# A minibinder against a bacterial pentapeptide repeat protein

Target, a bacterial pentapeptide repeat-containing protein, or possibly one domain of it: MRRVFVRRRFEGCSFVGAKLNGARLGVEFAGCDFSSANLSRSFATDCRFVNCTFAEANLSDVHFISCVFEGCDFSAVKSLSGSVARSRFVGGVVALAQLEACITDGVVIR

Starting binder, 65 residues: QNYRIADIEFGDDEIIFYLRNSNGKLYKLTVPADNVVSIKMTKDSLELKYDDGSKATIKYKDLEQ

Folding the sequences together gives this model.
């Protein structure tokens, strides 16, 4: 069995400290708490994250393609690397320095 | 008790939630996966929404028995 979230929406879910390494993330996460979660090597394509938190989350080697991060705060992530190509970061907190280890082709930050 | 999803498994016909409370106790909740399109956690319950618009609600206190 696998951590396969595709085709599903998650609202108000707490994934605090969750073992989500290698996960295939779903369509949408709204108001979800990924604090301290292990999301290393996870995948998301065309996924929308709305008002999610990632404090101390492990986002190493992620493959987040064409995603939308609306109102998400990345200022306290533990690590962030991999690809966020064609993704949009809107209305939240992300610094360019945090994306240094990512492939950022086509990224928008507003 | 504040519940969190510590891990989750998707099978052919079921979803298995590994729900941990604030005391560290782990509960395994198995639900039918047939056409579940959204999952919502509230303070007291896990709510499942199906593609026909119907809903199921699982109270965390019912896990604790």
């Amino acid at each position: 069995m696998r951590r396969v979230f595709v085709r599903r929406r998650f609202e108000g879910c707490s994934f605090v400290g969750a073992k989500l390494n290698g996960a295939r993330l779903g369509v949408e996460f709204a108001g979800c708490d990924f604090s301290s979660a292990n999301l290393s090597r996870s995948f998301a394509t065309d996924c929308r994250f709305v008002n999610c938190t990632f404090a101390e989350a492990n986002l190493s080697d992620v493959h987040f393609i064409s995603c939308v991060f609306e109102g998400c705060d990345f200022s306290a992530v533990k690590s962030l690397s991999g690809s966020v190509a064609r993704s949009r970061f809107v209305g939240g907190v992300v610094a360019l320095a945090q994306l240094e280890a990512c492939i950022t082709d086509g990224v928008v930050i507003r | 008790q504040n519940y969190r999803i510590a891990d989750i498994e998707f099978g052919d016909d079921e979803i298995i939630f590994y729900l941990r409370n604030s005391n560290g106790k782990l509960y395994k909740l198995t639900v039918p996966a047939d056409n579940v399109v959204s999952i919502k956690m509230t303070k007291d319950s896990l709510e499942l929404k199906y593609d026909d618009g119907s809903k199921a609600t699982i109270k965390y206190k019912d896990l604790e028995q």

The site lies near the target's N terminus. Binder strand 1 forms backbone hydrogen bonds with target Arg2, Ser14 and Lys19, while strand 4 pairs with target Arg9 and Glu11. Binder side chains rest against target Phe10, Cys13 and Phe15, among others. All structures and binding outcomes here are predictions, untested by experiment. Each mutant is built on, and compared with, the best design so far, called the incumbent.

## The paired strands

With Ala6→Asn + Ile15→Val, computed binding is essentially unchanged. Asn6 keeps alanine's backbone hydrogen bond to target Lys19, which needs no particular side chain. The shorter Val15, on strand 2, loses its hold on target Arg8, as does binder Ile39, without evident cost. The starting design remains the incumbent.

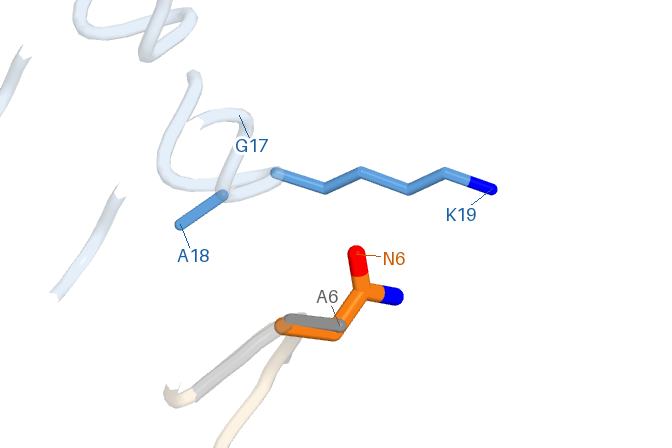
Ala6→Asn beside target Gly17, Ala18 and Lys19, with the old side chain gray, the new one orange and target residues blue. Dashes in these pictures mark polar contacts in a single prediction; some don't hold up in repeat predictions, and the text doesn't count them.

Ile5→Gln + Val36→Tyr + Ser38→Glu sends computed binding far down, and no reliable complex is predicted. In the incumbent, Ile5 lies against target Cys13 and Phe15, Val36 bonds through its backbone to target Arg8, and Ser38 grazes target Arg9. A polar amide probably suits Ile5's nonpolar surroundings poorly, though the other edits may contribute.

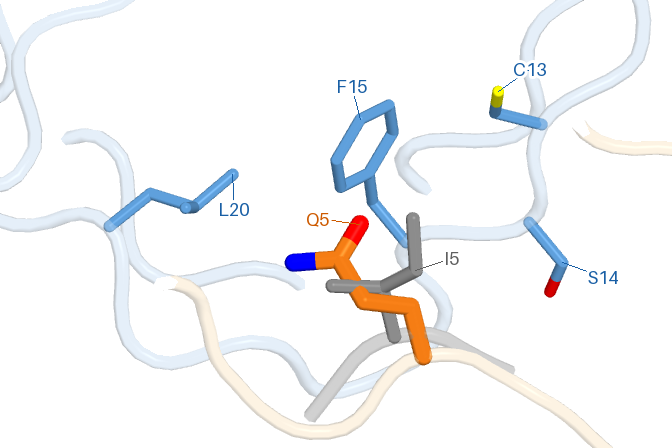
Ile5→Gln, laid onto the earlier design's pose, with target Cys13, Ser14, Phe15 and Leu20.

Ala6→Asn + Asp34→Arg leaves computed binding about level. The backbone bond to target Lys19 again survives, and binder Ile39 again leaves target Arg8. Loop position 34 has no lasting target contact with either charge, which may explain why the reversal is tolerated.

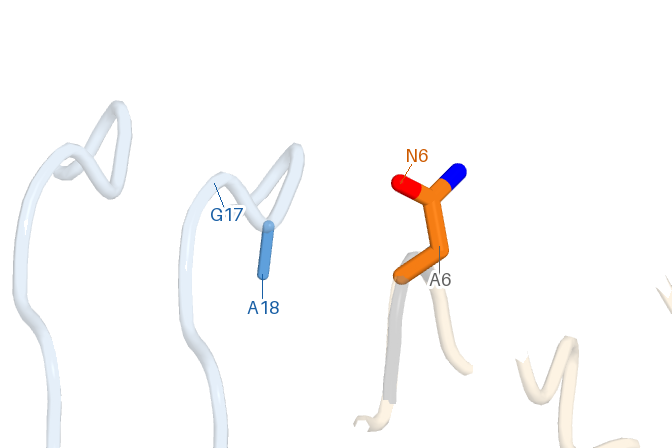
Ala6→Asn near target Gly17 and Ala18.

Computed binding also holds steady with Arg4→Ala + Ile8→Thr. Ala4 still touches target Ser14 but gives up arginine's packing and hydrogen bond at target Val16. Thr8 loses isoleucine's contacts with target Phe5 and Phe10 and only brushes Arg2. The contacts do not explain why these losses cost so little.

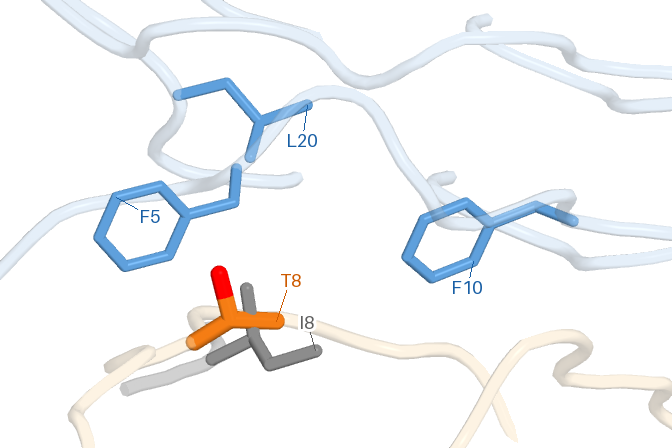
Ile8→Thr with target Phe5, Phe10 and Leu20.

Ala6→Ser + Ile39→Tyr + Met41→His brings computed binding down steeply, leaving no trustworthy pose. In the incumbent, Ile39 and Met41 pair through their backbones with the target's Arg9–Glu11 strand, and their side chains meet target Phe10 and Cys13, respectively. Rigid rings may crowd this seam, although Ser6, at the Lys19 contact, cannot be excluded.

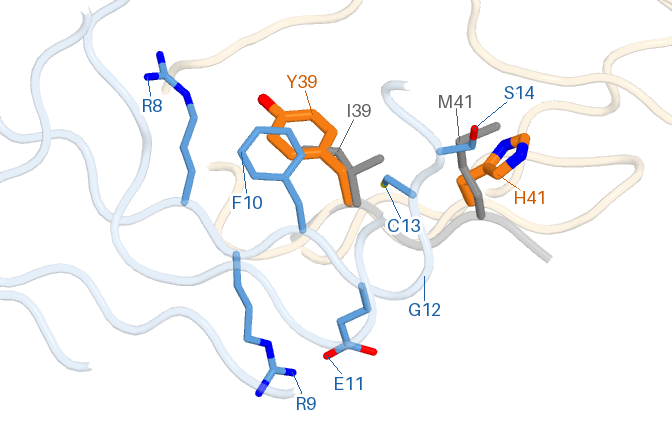
Ile39→Tyr + Met41→His along target residues Arg8 to Ser14.

## Around target Arg8 and Phe10

With Ala6→Asn + Phe10→Leu + Ser38→Ile, computed binding goes up. Binder Phe10 lay among target Arg2 to Phe5, Arg8 and Phe10, whereas Leu10 settles against target Phe10 and Val27. Ile38 packs on target Glu11, where serine only grazed Arg9, and Asn6 keeps the Lys19 bond.

Nearby, binder Ile5 reaches target Phe10, and the backbones of binder Gly11 and Asp12 bond to target Arg8. Lost are Val36's bond to that arginine, Ile8's contact with target Phe5 and Asp7's salt bridge to target Arg3. Since Asn6 appeared in earlier neutral mutants, the gain probably comes from Leu10, Ile38 or both. All three edits enter the new incumbent.

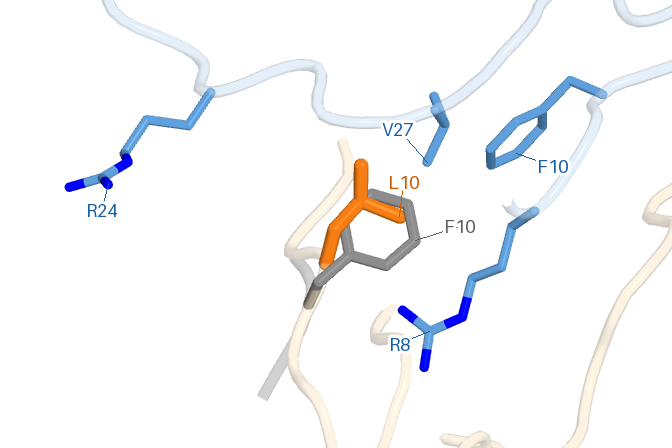
Phe10→Leu, with the old binder laid onto the new pose, beside target Arg8, Phe10, Arg24 and Val27.

Computed binding goes down with Arg4→Gln + Leu10→Met. Gln4 hydrogen-bonds to target Ser14 and leaves Val16, whose backbone binder Arg20 picks up. Met10 retains target Phe10 but loses Val27, while binder Ile5 slips off Phe10 and binder Asp12 releases Arg8. Branched leucine may fill this spot better than flexible methionine, but neither edit is tested alone.

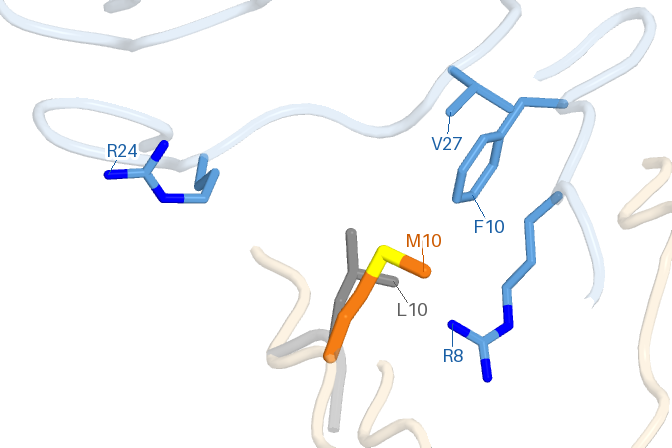
Leu10→Met with target Arg8, Phe10, Arg24 and Val27.

Val36→Glu + Met41→Tyr drives computed binding far down, with no dependable placement of the binder. The incumbent's Val36 only skims target Arg8, and its Met41 rests on target Cys13. A ring at 41 is again a suspect, and any attraction between Glu36 and the arginine fails to rescue the mutant.

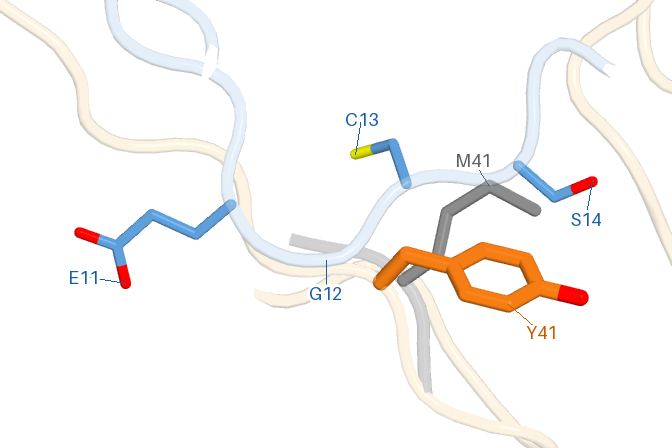
Met41→Tyr beside target Glu11, Gly12, Cys13 and Ser14.

Arg4→Met + Asp7→Ser + Ile39→Val makes little difference to computed binding. Met4 covers target Ser14 and Val16, and binder Arg20 takes over the hydrogen bond to Val16. Position 7 stays marginal near target Lys19, while binder Phe17 gains contact with target Phe10. Val39 preserves isoleucine's strand pairing and its packing on Phe10, as befits another β-branched residue. The incumbent stays.

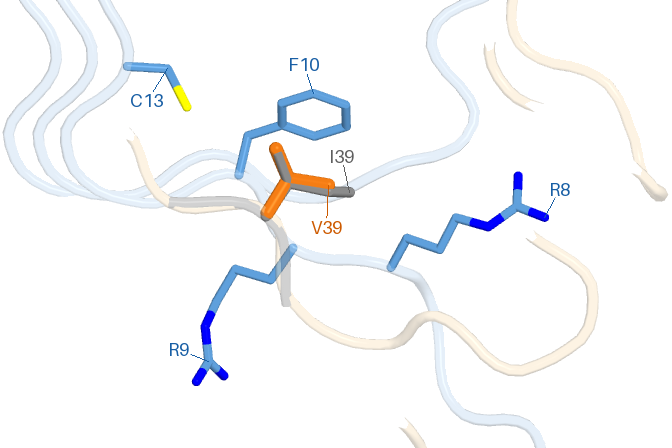
Ile39→Val with target Arg8, Arg9, Phe10 and Cys13.

For Asn6→Gln + Gly11→Ser + Phe17→His, computed binding falls sharply. Gln6 keeps the Lys19 bond and adds one to the backbone of target Gly17, and His17, like phenylalanine, hardly reaches target Phe10. However, binder positions 11 and 12 both release target Arg8, which bonds to Val36 instead. The loop may need glycine's backbone freedom, or a polar His17 may unsettle the binder's own packing.

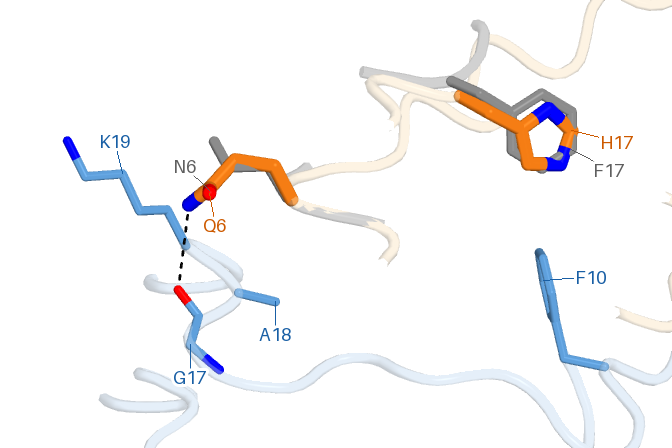
Asn6→Gln + Phe17→His with target Phe10, Gly17, Ala18 and Lys19.

## Target Cys13 and the adjoining strand

Ile15→Leu + Met41→Leu takes computed binding far down. Leu41 actually extends methionine's Cys13 contact to target Phe10 and Phe15 and pairs with the Ser14 backbone. Meanwhile Leu15 largely withdraws from target Arg8, and binder Arg4 loses target Ser14 and Val16. The local gain may come at the price of displacing strand 1.

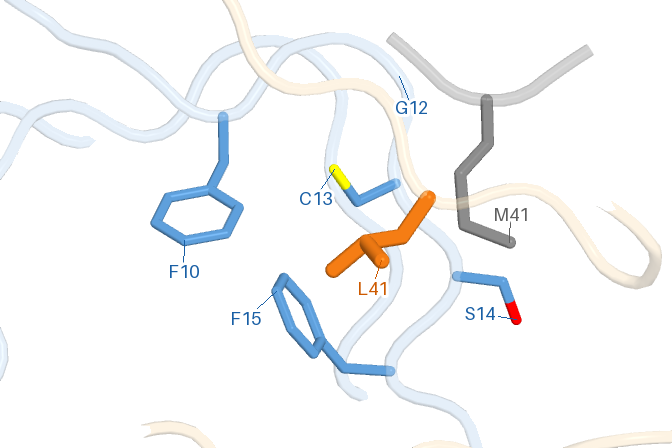
Met41→Leu with target Phe10, Gly12, Cys13, Ser14 and Phe15.

Computed binding plunges with Ile5→Asp + Val37→Asn, and no credible complex emerges. The incumbent's Ile5 lies against target Phe10, Cys13 and Phe15, while Val37 touches target Val6 and pairs with Arg9. Burying a carboxylate at 5 should be costly, in keeping with the Gln5 mutant. Both replacements also favor strands less than the originals do.

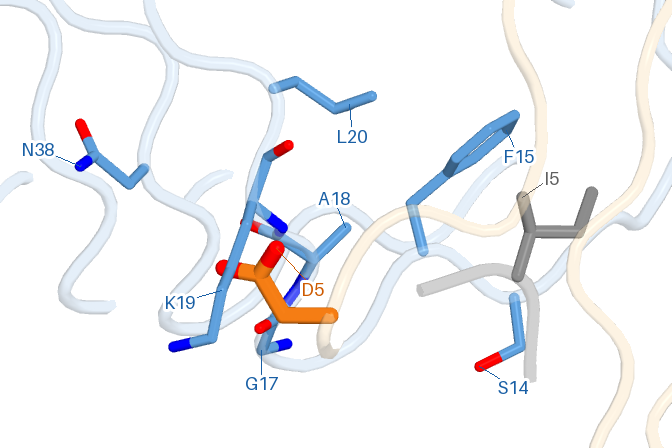
Ile5→Asp, laid onto the earlier design's pose, with target Ser14, Phe15, Gly17, Ala18, Lys19, Leu20 and Asn38.

Gly11→Leu + Ile39→Tyr + Met41→Phe lowers computed binding drastically and yields no reliable pose. The edits fall on the loop that holds target Arg8 and the residues that meet target Phe10 and Cys13. Phenylalanine is nonpolar, so if position 41 is responsible, shape is a likelier problem than polarity.

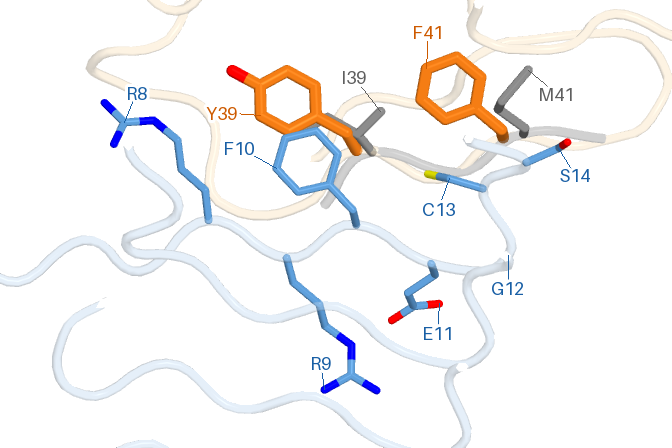
Ile39→Tyr + Met41→Phe along target residues Arg8 to Ser14.

## The aromatic patch and its rim

With Arg4→Ala + Ile8→Met, computed binding goes up. Ile8 touched only target Phe10, whereas the longer, unbranched Met8 also reaches Phe15 and Phe29. Binder Phe17 joins in against target Phe10. Ala4 keeps target Ser14, and binder Arg20 replaces the lost hydrogen bond to Val16. Ala4 brought no gain alongside Thr8 in the starting design, so Met8 is the likelier contributor, though it is not isolated. Both edits pass into the new incumbent.

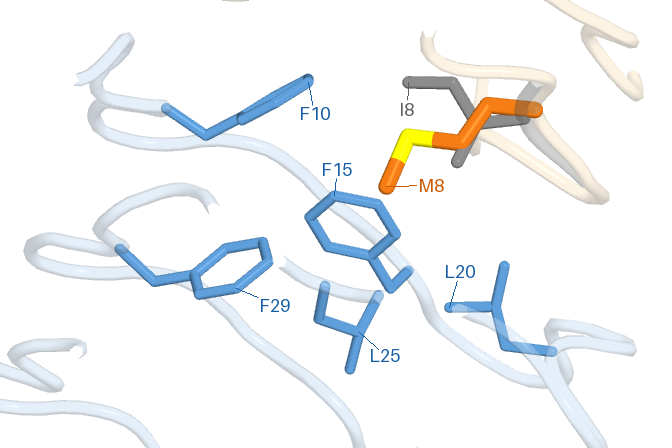
Ile8→Met among target Phe10, Phe15, Leu20, Leu25 and Phe29.

Gly11→Lys + Phe17→Thr + Val37→Ala moves computed binding down. Ala37 maintains the pairing with target Arg9, and binder Leu10 gains target Leu25, but Thr17 no longer reaches target Phe10. As in the Ser11 mutant, positions 11 and 12 release target Arg8. Both mutants also replace Phe17, so the two effects cannot be separated.

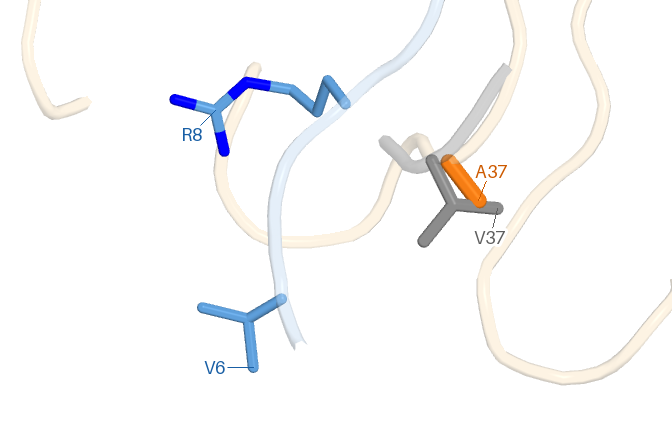
Val37→Ala near target Val6 and Arg8.

Computed binding drops a long way with Ala4→Ser + Ile15→Ala. Ser4 still touches target Ser14, but Ala15 loses target Arg8, which trades binder Gly11 for Val36. Binder Ile5 and Leu10 both leave target Phe10, with Leu10 turning to Phe5. Val15 lost the Arg8 contact harmlessly in the starting design, so the cause may lie in how a β-branched residue at 15 supports the binder's sheet.

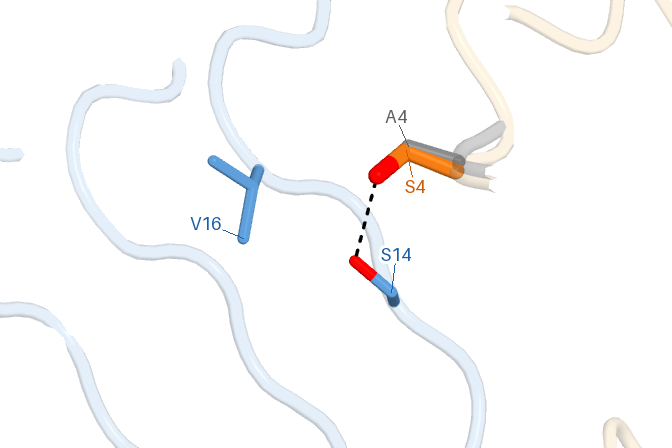
Ala4→Ser beside target Ser14 and Val16.

## What the target asks of a binder

The best design carries Arg4→Ala + Ala6→Asn + Ile8→Met + Phe10→Leu + Ser38→Ile. Its interface is confidently predicted, and its computed binding is far above that of the starting design.

Final binder: QNYAINDMELGDDEIIFYLRNSNGKLYKLTVPADNVVIIKMTKDSLELKYDDGSKATIKYKDLEQ

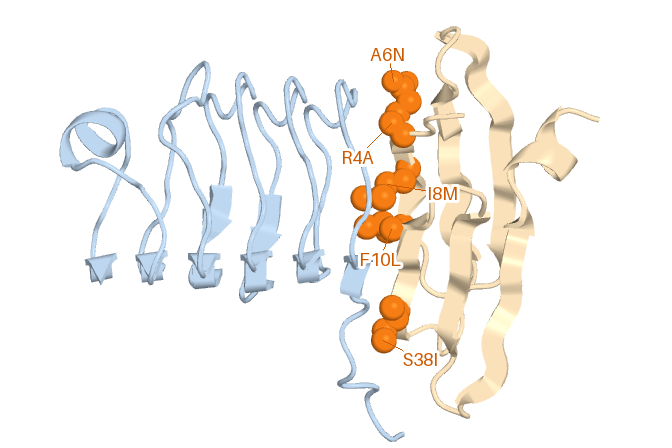
The whole final complex, with the target pale blue, the binder pale orange and side chains that differ from the start as orange spheres.

The predictions favor nonpolar side chains gathered around target Phe10 and framed by backbone hydrogen bonds. Binder Ile5 covers target Phe10, Cys13 and Phe15, a long, flexible Met8 reaches Phe29, Leu10 extends to Val27, and Phe17 adds further packing. On strand 4, positions 37 and 39 pair with the target's Arg9–Glu11 strand. The preferred side chains there are isoleucine at 38 against Glu11, isoleucine or valine at 39, and methionine at 41 against Cys13. Around target Arg8, the models favor glycine at 11 and a β-branched residue at 15. Positions 4, 6, 7 and 34 tolerate at least some change.

The predictions argue against polar residues at 5 or 17, rings at 39 or 41, and side chains at 11, though each was tried only alongside other edits. They also caution against judging an edit by its own new contacts, since computed binding can fall when the rest of the interface shifts.